# Maturing a Minibinder against an EfeO-Type Cupredoxin-Like Protein, Mutation by Mutation

The target is an EfeO-type cupredoxin-like domain-containing protein from an Actinomycetota bacterium; the sequence shown may be one domain of it.

Target sequence: MFFVATRATLNISSTAFDKSRIVIARNGVLTIRNADRKPYVLTIGATPLTVRAKSSASLRLPQKGTFSIVCAKWPSLVATVVVK

Starting binder sequence: NNQDLRAAIEYLERVQVRFGRIVSRIVNELRRLAARVGSPRVRRLIELTIKALVRPSLAFRKITNREIERLERQLEQ

Backbone model:
Amino acid sequence: MFFVATRATLNISSTAFDKSRIVIARNGVLTIRNADRKPYVLTIGATPLTVRAKSSASLRLPQKGTFSIVCAKWPSLVATVVVK
Amino acid sequence: NNQDLRAAIEYLERVQVRFGRIVSRIVNELRRLAARVGSPRVRRLIELTIKALVRPSLAFRKITNREIERLERQLEQ
Repeated sequence: MFFVATRATLNISSTAFDKSRIVIARNGVLTIRNADRKPYVLTIGATPLTVRAKSSASLRLPQKGTFSIVCAKWPSLVATVVVK
Repeated sequence: NNQDLRAAIEYLERVQVRFGRIVSRIVNELRRLAARVGSPRVRRLIELTIKALVRPSLAFRKITNREIERLERQLEQ
């Protein structure tokens, strides 16, 4: 397949992502959906993103590369986004 | 062949998700316990236990990510 998605979604439930790794096009929009009753403050590469309880937040990813999605308060909540 | 490589990548990704869920469940339970404990010493012991669990799980993630990247490079040939 020669096409890379311009939109992608990661879901959080029970303090875990539904996927460990996601691939998205440069300038694509990553949406984090939080099904939990607690908020998460994530860092995607160097960019912070707060996802409120039972809510979603999105981030445009302008730079190619491989970035970690991490959460300082919940170090087990981790994933990788590959921007092509 | 490329189908075998894709299957191996998908397998590693499934293992990462499953392992992450198990670790998160245990960390959640330990933090619930820590919130109910009155002793600062016992609370510190619980936090150290969480770190001891999380550290090897992150190493596992790093190692398996490296293997996934290797397999993906083979697909690009």

Every structure and every effect on binding described here was computed by a structure prediction model that judged the interface; nothing was measured in the laboratory.

## N65Y

The first template, meaning the best design so far, was the starting binder itself. Its N65, on helix 2, formed an H-bond with the target's T80. This candidate put tyrosine there, trading a modest polar side chain for a large aromatic one.

The mutation was strongly disfavored by the calculation, so the template stayed unchanged. The model could not settle on a reliable arrangement of the two chains, which leaves no new contacts to interpret. The likely problem was size: the tyrosine ring may not have fitted where asparagine had.

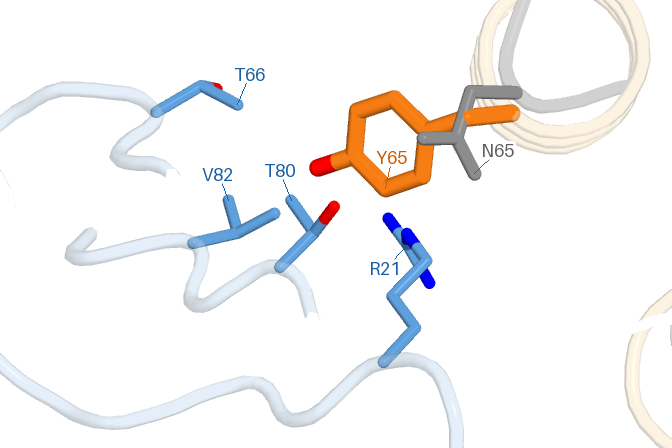
Close-up of N65Y laid onto the earlier design's pose, with the old side chain in gray, the new one in orange and target residues R21, T66, T80 and V82 in blue. Here and below, any dashes link polar atoms that lie close in one sampled model; the text counts only contacts that most of the models share.

## V17Y

On helix 1, the template's V17 lay against the target's D18, K19 and S20, a loop with both charged and polar residues. The mutation again introduced tyrosine, this time in place of a compact nonpolar side chain.

By the model, this candidate was far less likely to bind, and V17 was kept. Once more no dependable pose emerged. Tyrosine is much larger than valine, so crowding against the loop is a reasonable inference.

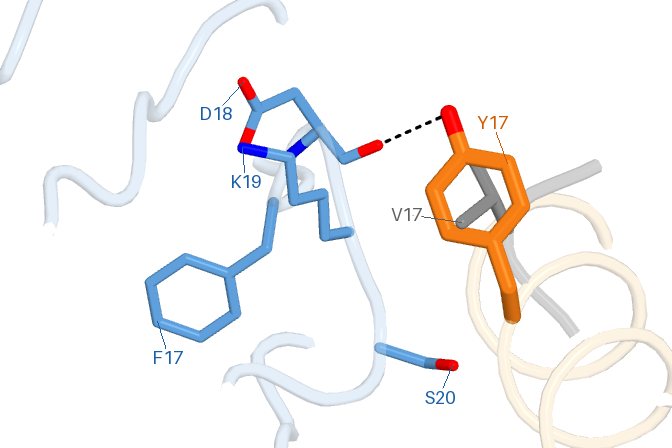
Close-up of V17Y with target residues F17, D18, K19 and S20.

## G20S + R31E + E69D

Three mutations were made together. On helix 1, G20 had no lasting contact with the target, while R31 formed an H-bond to the backbone of the target's K73 and rested on W74. On helix 2, E69 only grazed the target's T66.

The modelled interaction got stronger, and all three mutations were carried into the template. S20 now formed an H-bond to the backbone of the target's S76, and D69 made a salt bridge with the target's R21. E31 still rested on W74 but lost the H-bond to K73. Elsewhere, the binder's L58 gained contact with P75, while E13 lost its salt bridge with the target's R21 and N65 its H-bond to T80. The new polar and charged contacts probably outweighed the losses, but this candidate alone cannot show which mutation helped.

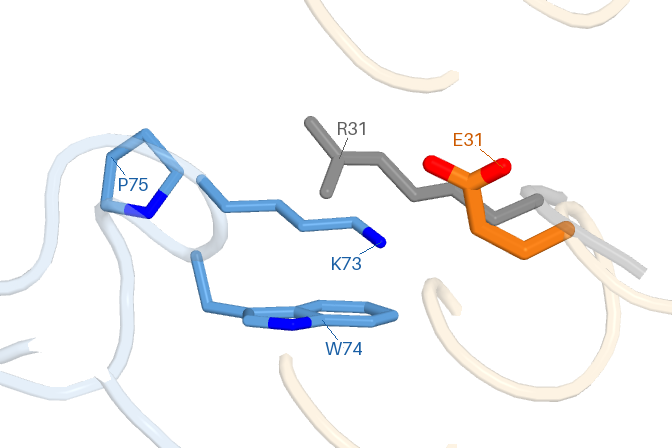
Close-up of R31E with target residues K73, W74 and P75.

## S24N

The template's S24, on helix 1, was well connected. Its side chain formed H-bonds to the backbone of the target's T15 and to S76, and it also sat against T15. Asparagine is polar too, but larger.

This candidate was predicted to bind much more weakly, and S24 remained in the template. The model gave no trustworthy placement of the binder, so the fate of the individual H-bonds is unknown. Serine may simply have been the better size for a close-fitting spot.

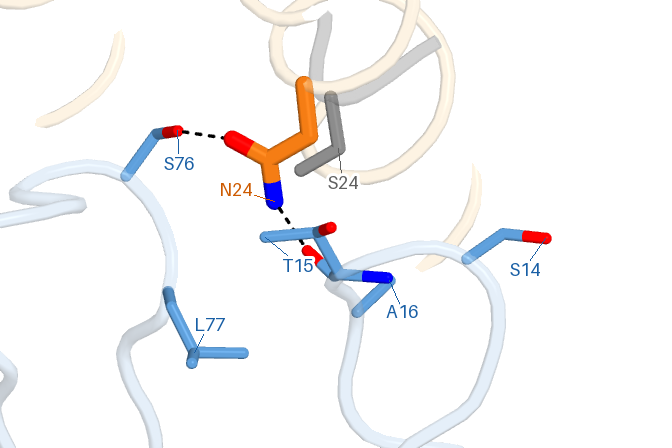
Close-up of S24N with target residues S14, T15, A16, S76 and L77.

## S20G

This mutation returned one recently changed position to its original residue. In the template, S20 on helix 1 formed an H-bond to the backbone of the target's S76; glycine has no side chain with which to do so.

The calculation disfavored the reversal by a wide margin, and S20 stayed. The predicted complex lost its definition. Loss of the serine's H-bond is the probable reason. The result also isolated something the earlier trio could not: with E31 and D69 present, serine at position 20 mattered.

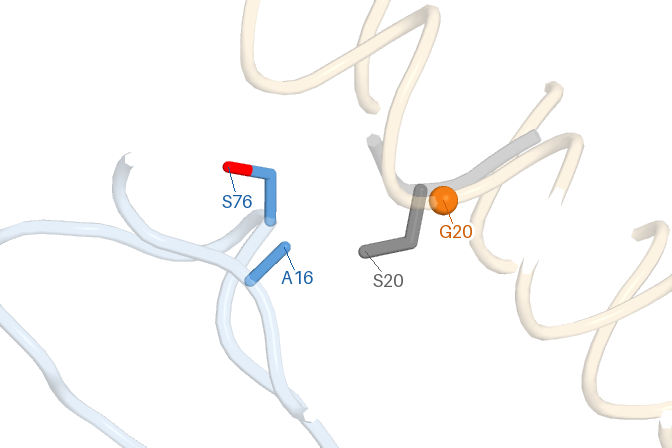
Close-up of S20G with target residues A16 and S76.

## V23S + E31H + D69A

In the template, V23 on helix 1 made marginal contact with the target's S76, E31 on the same helix rested on W74, and D69 on helix 2 held its salt bridge with the target's R21. All three were replaced at once.

The modelled interaction became much weaker, and none of the mutations was adopted. No consistent pose was found. Alanine cannot pair with a charged arginine, which may have contributed, but the three changes cannot be separated.

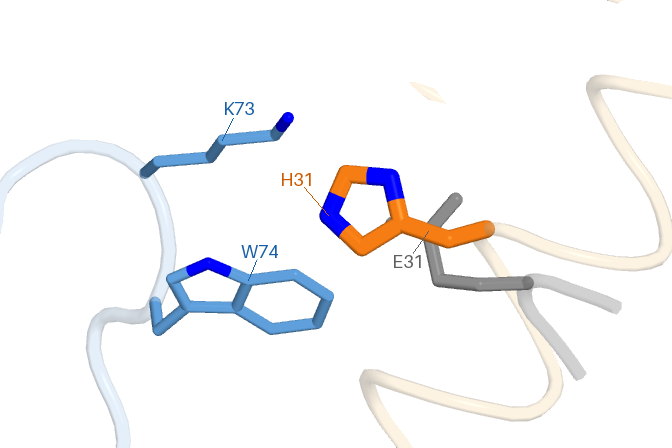
Close-up of E31H with target residues K73 and W74.

## D69W

Here the binder's D69 was tested by itself. Its salt bridge with the target's R21 was exchanged for the large, uncharged side chain of tryptophan.

The candidate was predicted to bind more weakly, though the drop was not among the severe ones. The template kept D69. W69 found no lasting contact with the target, while the binder's E13 took up a salt bridge with the target's R21. That substitute pairing apparently did not make up for losing the negative charge at position 69.

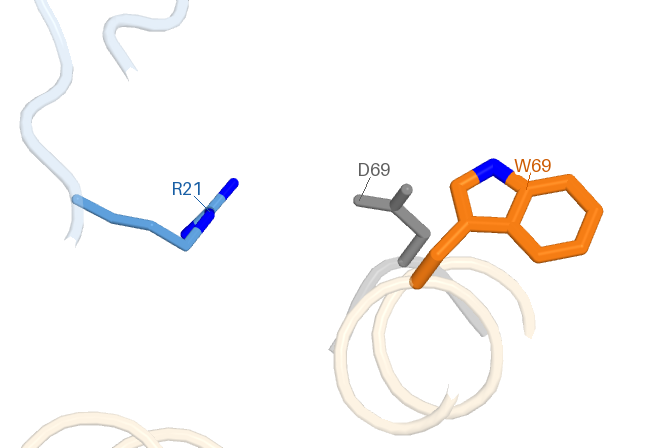
Close-up of D69W with target residue R21.

## V27Y

V27, on helix 1, rested on the target's W74 in the template. Tyrosine offered a bigger, aromatic surface with a polar hydroxyl group.

By the model, binding became less likely, and V27 was retained. Yet Y27 touched both W74 and P75, and the binder's V23 gained contact with S76. The contacts do not explain the decline; they show only that touching more of the target is no guarantee of a better prediction.

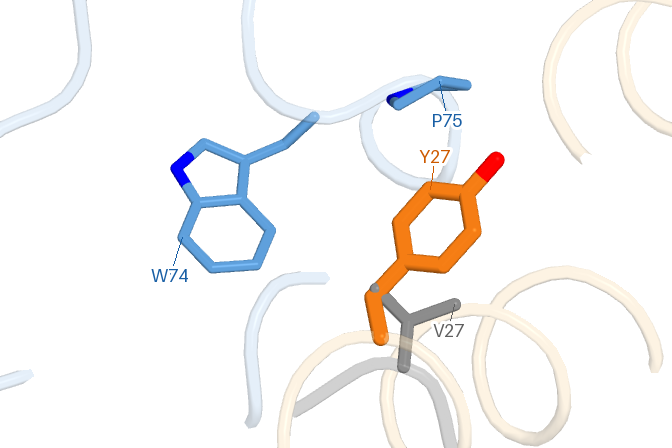
Close-up of V27Y with target residues W74 and P75.

## S57F

On helix 2, the template's S57 had no steady contact with the target. This mutation replaced its small polar side chain with a large, nonpolar aromatic one.

The calculation favored the change, and F57 joined the template. The new ring lay over the target's S76 and V78. Around it, the binder's V23 gained contact with S76 and N28 with W74, while R61 exchanged its H-bond to the backbone of V78 for one to T80. L58 lost most of its contact with P75. Phenylalanine probably helped by covering nonpolar surface that serine had left unused.

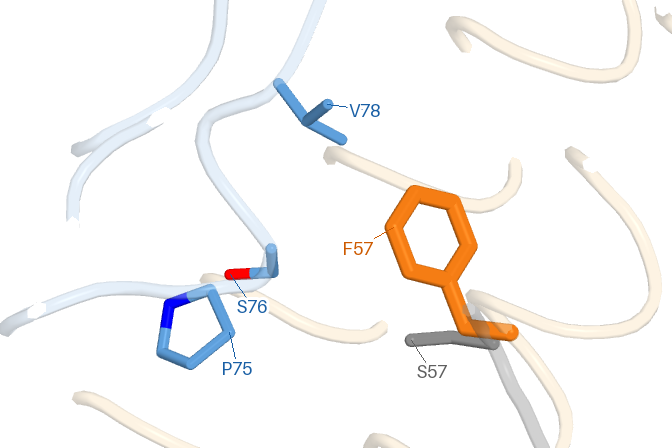
Close-up of S57F with target residues P75, S76 and V78.

## S20E + R21I + E76R

The template's S20 formed an H-bond to the backbone of the target's S76. Next to it on helix 1, the binder's R21 formed one to the backbone of S13 and lay against A16. On helix 2, E76 made a salt bridge with the target's K84. The candidate changed all three.

It was predicted to bind far more weakly, so the template was untouched. The binder shifted to a different pose. There, E20 lay against the target's F3, A5 and T6 and formed H-bonds to both the side chain and the backbone of T6. I21 rested on the target's R7, and R76 had no lasting contact. The new site probably did not repay the loss of the old one, but the cause cannot be pinned on any single mutation.

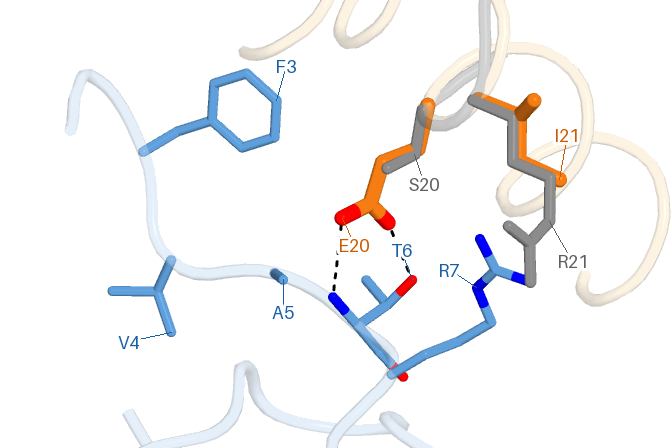
Close-up of S20E and R21I, with the old binder laid onto the new pose and target residues F3, V4, A5, T6 and R7.

## S24D

Position 24 was revisited, this time with aspartate. The template's S24 still formed H-bonds to the backbone of T15 and to S76 on the target, and still sat against T15.

The mutation was heavily disfavored by the calculation, and S24 stayed in place. The model again failed to produce a firm complex. Aspartate and asparagine differ in charge but are both larger than serine, so limited room is the simplest inference covering both results.

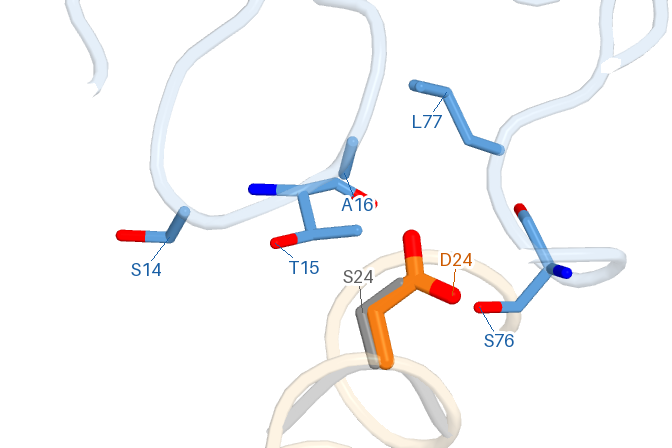
Close-up of S24D laid onto the earlier design's pose, with target residues S14, T15, A16, S76 and L77.

## V27Q

The template's V27 still rested on the target's W74. Glutamine is longer and can form H-bonds, which valine's side chain cannot.

This candidate was predicted to bind more tightly, and Q27 entered the template. The glutamine kept the contact with W74 and added an H-bond to the backbone of the target's K73. The binder's S20, meanwhile, lost its H-bond to the backbone of S76 but now lay against that residue. The extra polar contact at position 27 is a likely source of the gain.

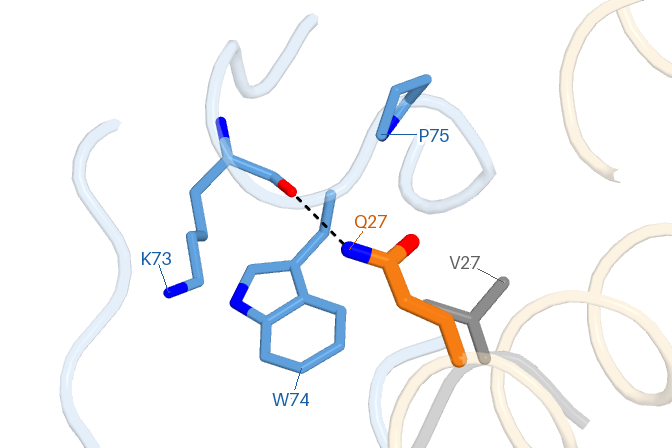
Close-up of V27Q with target residues K73, W74 and P75.

## Q16Y + S24N + R61K

In the template, Q16 on helix 1 formed an H-bond to the target's S20 and lay against it. S24 kept its links to T15 and S76. On helix 2, R61 covered V78 and A79 and formed an H-bond to T80. This candidate altered all three.

The modelled interaction was much weaker, and the template did not change. Y16 touched the target's K19 and S20 and formed an H-bond to the backbone of V78. K61 preserved R61's contacts. N24 kept the H-bond to the backbone of T15 and touched W74 and S76, but lost the H-bond to S76. Nearby, the binder's E13 exchanged its backbone H-bond to the target's S20 for side-chain ones. The earlier S24N result makes position 24 a suspect, though the combination proves nothing about it alone.

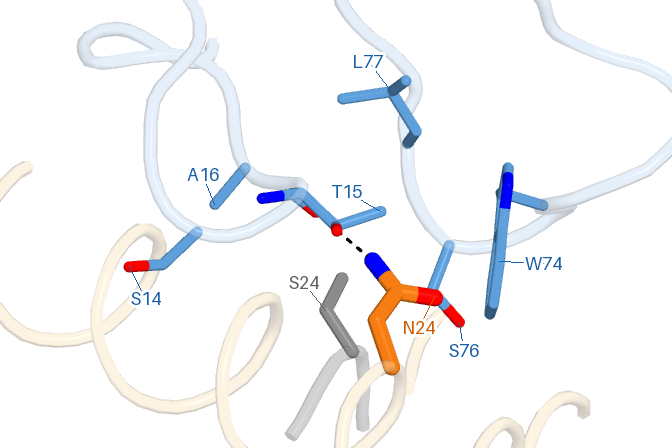
Close-up of S24N with target residues S14, T15, A16, W74, S76 and L77.

## Q27K

The template's Q27 formed an H-bond to the backbone of the target's K73 and rested on W74. Lysine is similarly long and polar, but positively charged.

By the model, this candidate was far less likely to bind, and Q27 was kept. No stable arrangement could be read from the prediction. Repulsion between the new charge and the target's own K73 is a plausible reason.

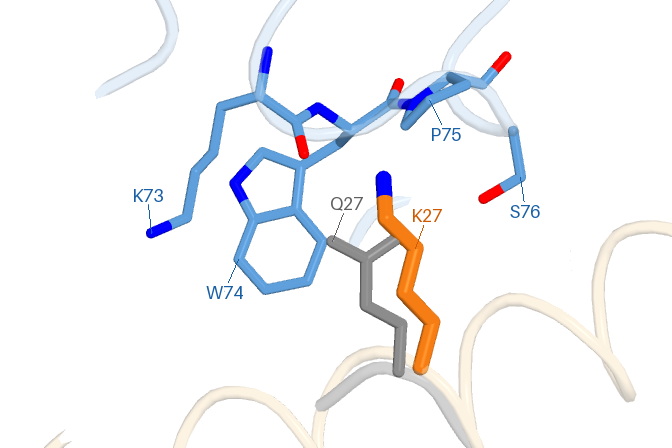
Close-up of Q27K laid onto the earlier design's pose, with target residues K73, W74, P75 and S76.

## L58V

L58, on helix 2, touched the target's P75 only lightly in the template. Valine is a slightly smaller nonpolar residue.

The predicted strength was essentially unchanged, and L58 stayed. V58 had no lasting contact. The binder's S20 regained its H-bond to the backbone of S76, while R61 lost contact with A79. With so little resting on L58, a small trim probably had little to disturb.

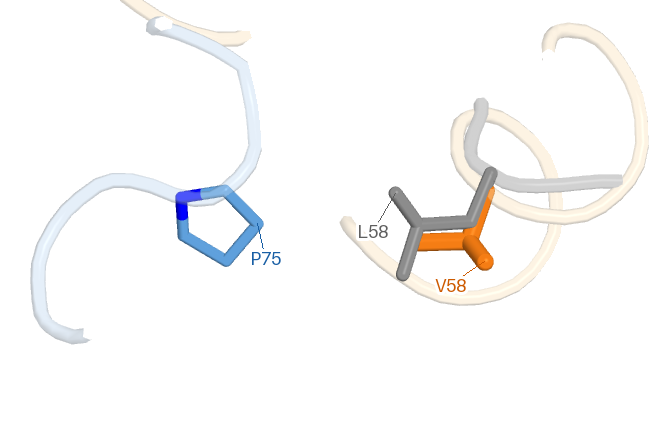
Close-up of L58V with target residue P75.

## E13M

The template's E13, on helix 1, formed an H-bond to the target's S20 through its own backbone, while its side chain lay against the target's R21. Methionine removed the negative charge.

The calculation showed no meaningful difference, and the template kept E13. M13 still lay against R21, although the backbone H-bond was no longer seen. E13 had not been in a salt bridge in this template, which may be why its charge could be spared.

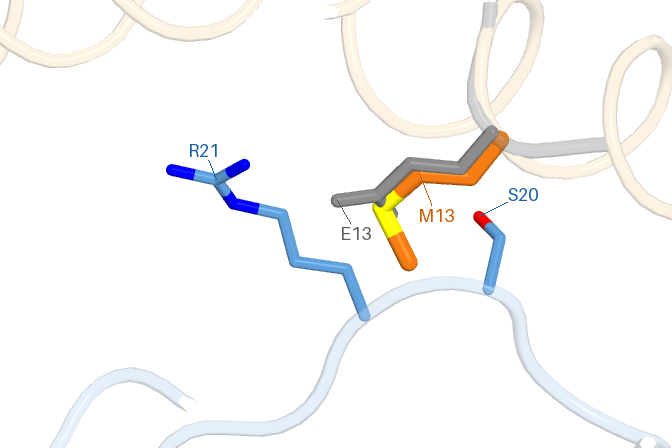
Close-up of E13M with target residues S20 and R21.

## S20G + N28D + L58G

In the template, S20 lay against the target's S76. N28, also on helix 1, formed H-bonds to T15 and K38 and rested on W74. L58 on helix 2 grazed P75. All three were mutated together.

The candidate was predicted to bind much more weakly, and the template stood. D28 formed a salt bridge with the target's K38 and kept W74, but lost the H-bond to T15. G20 hardly met S76, and G58 touched nothing steadily. Elsewhere, the binder's R21 lost its H-bond to the backbone of S13. The outcome agreed with the earlier S20G result, but the share owed to each mutation is unknown.

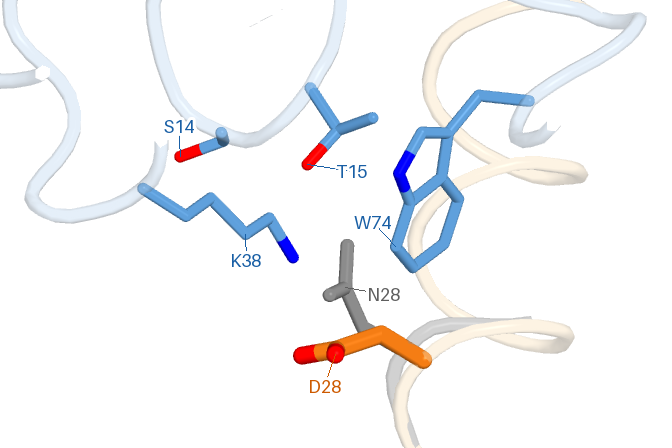
Close-up of N28D with target residues S14, T15, K38 and W74.

## The best design

The overall best was the starting binder carrying G20S, V27Q, R31E, S57F and E69D. It was predicted to bind far more tightly than the starting design.

Final binder sequence: NNQDLRAAIEYLERVQVRFSRIVSRIQNELERLAARVGSPRVRRLIELTIKALVRPFLAFRKITNREIDRLERQLEQ

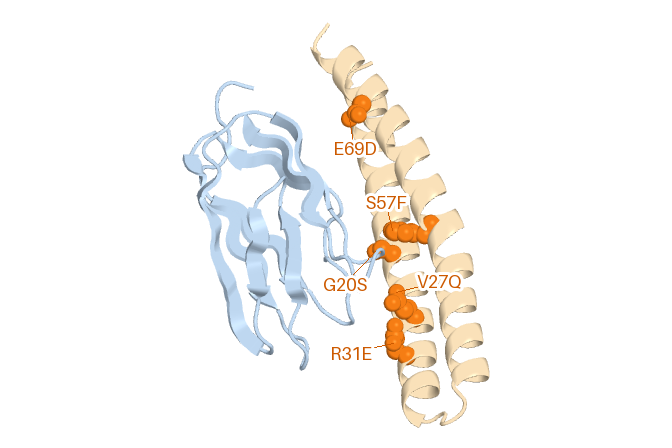
The whole final complex, with the target in pale blue, the binder in pale orange and the side chains that differ from the start as orange spheres.

## What this target wants from a binder

The predictions favored a small polar residue where helix 1 meets the target's T15 and S76. Serine at position 24 outperformed both asparagine and aspartate, and serine at position 20 outperformed glycine. Larger residues at 24 are best avoided.

Beside the target's K73 and W74, position 27 favored a long, neutral, polar side chain. Glutamine beat valine, while tyrosine and lysine were both disfavored in their respective templates. E31 fits the same region, where it forms a salt bridge with K73 in the final model, but its own contribution was never isolated.

Helix 2 favored a large nonpolar residue at position 57, over the target's S76 and V78. That preference did not extend to every site: tyrosine was strongly disfavored at 17 and 65, where valine and asparagine served better.

The target's R21 calls for negative charge. D69 was favored over tryptophan, and E72 also pairs with this arginine in the final model. The alanine result at 69 is consistent but came with other changes.

Positions 13 and 58 tolerated the conservative swaps tried alone, so they offer some freedom. Q16, R21, N28 and R61 on the binder all make contacts in the final model, but they were changed only in combinations. Keeping them is the cautious reading, not a demonstrated requirement.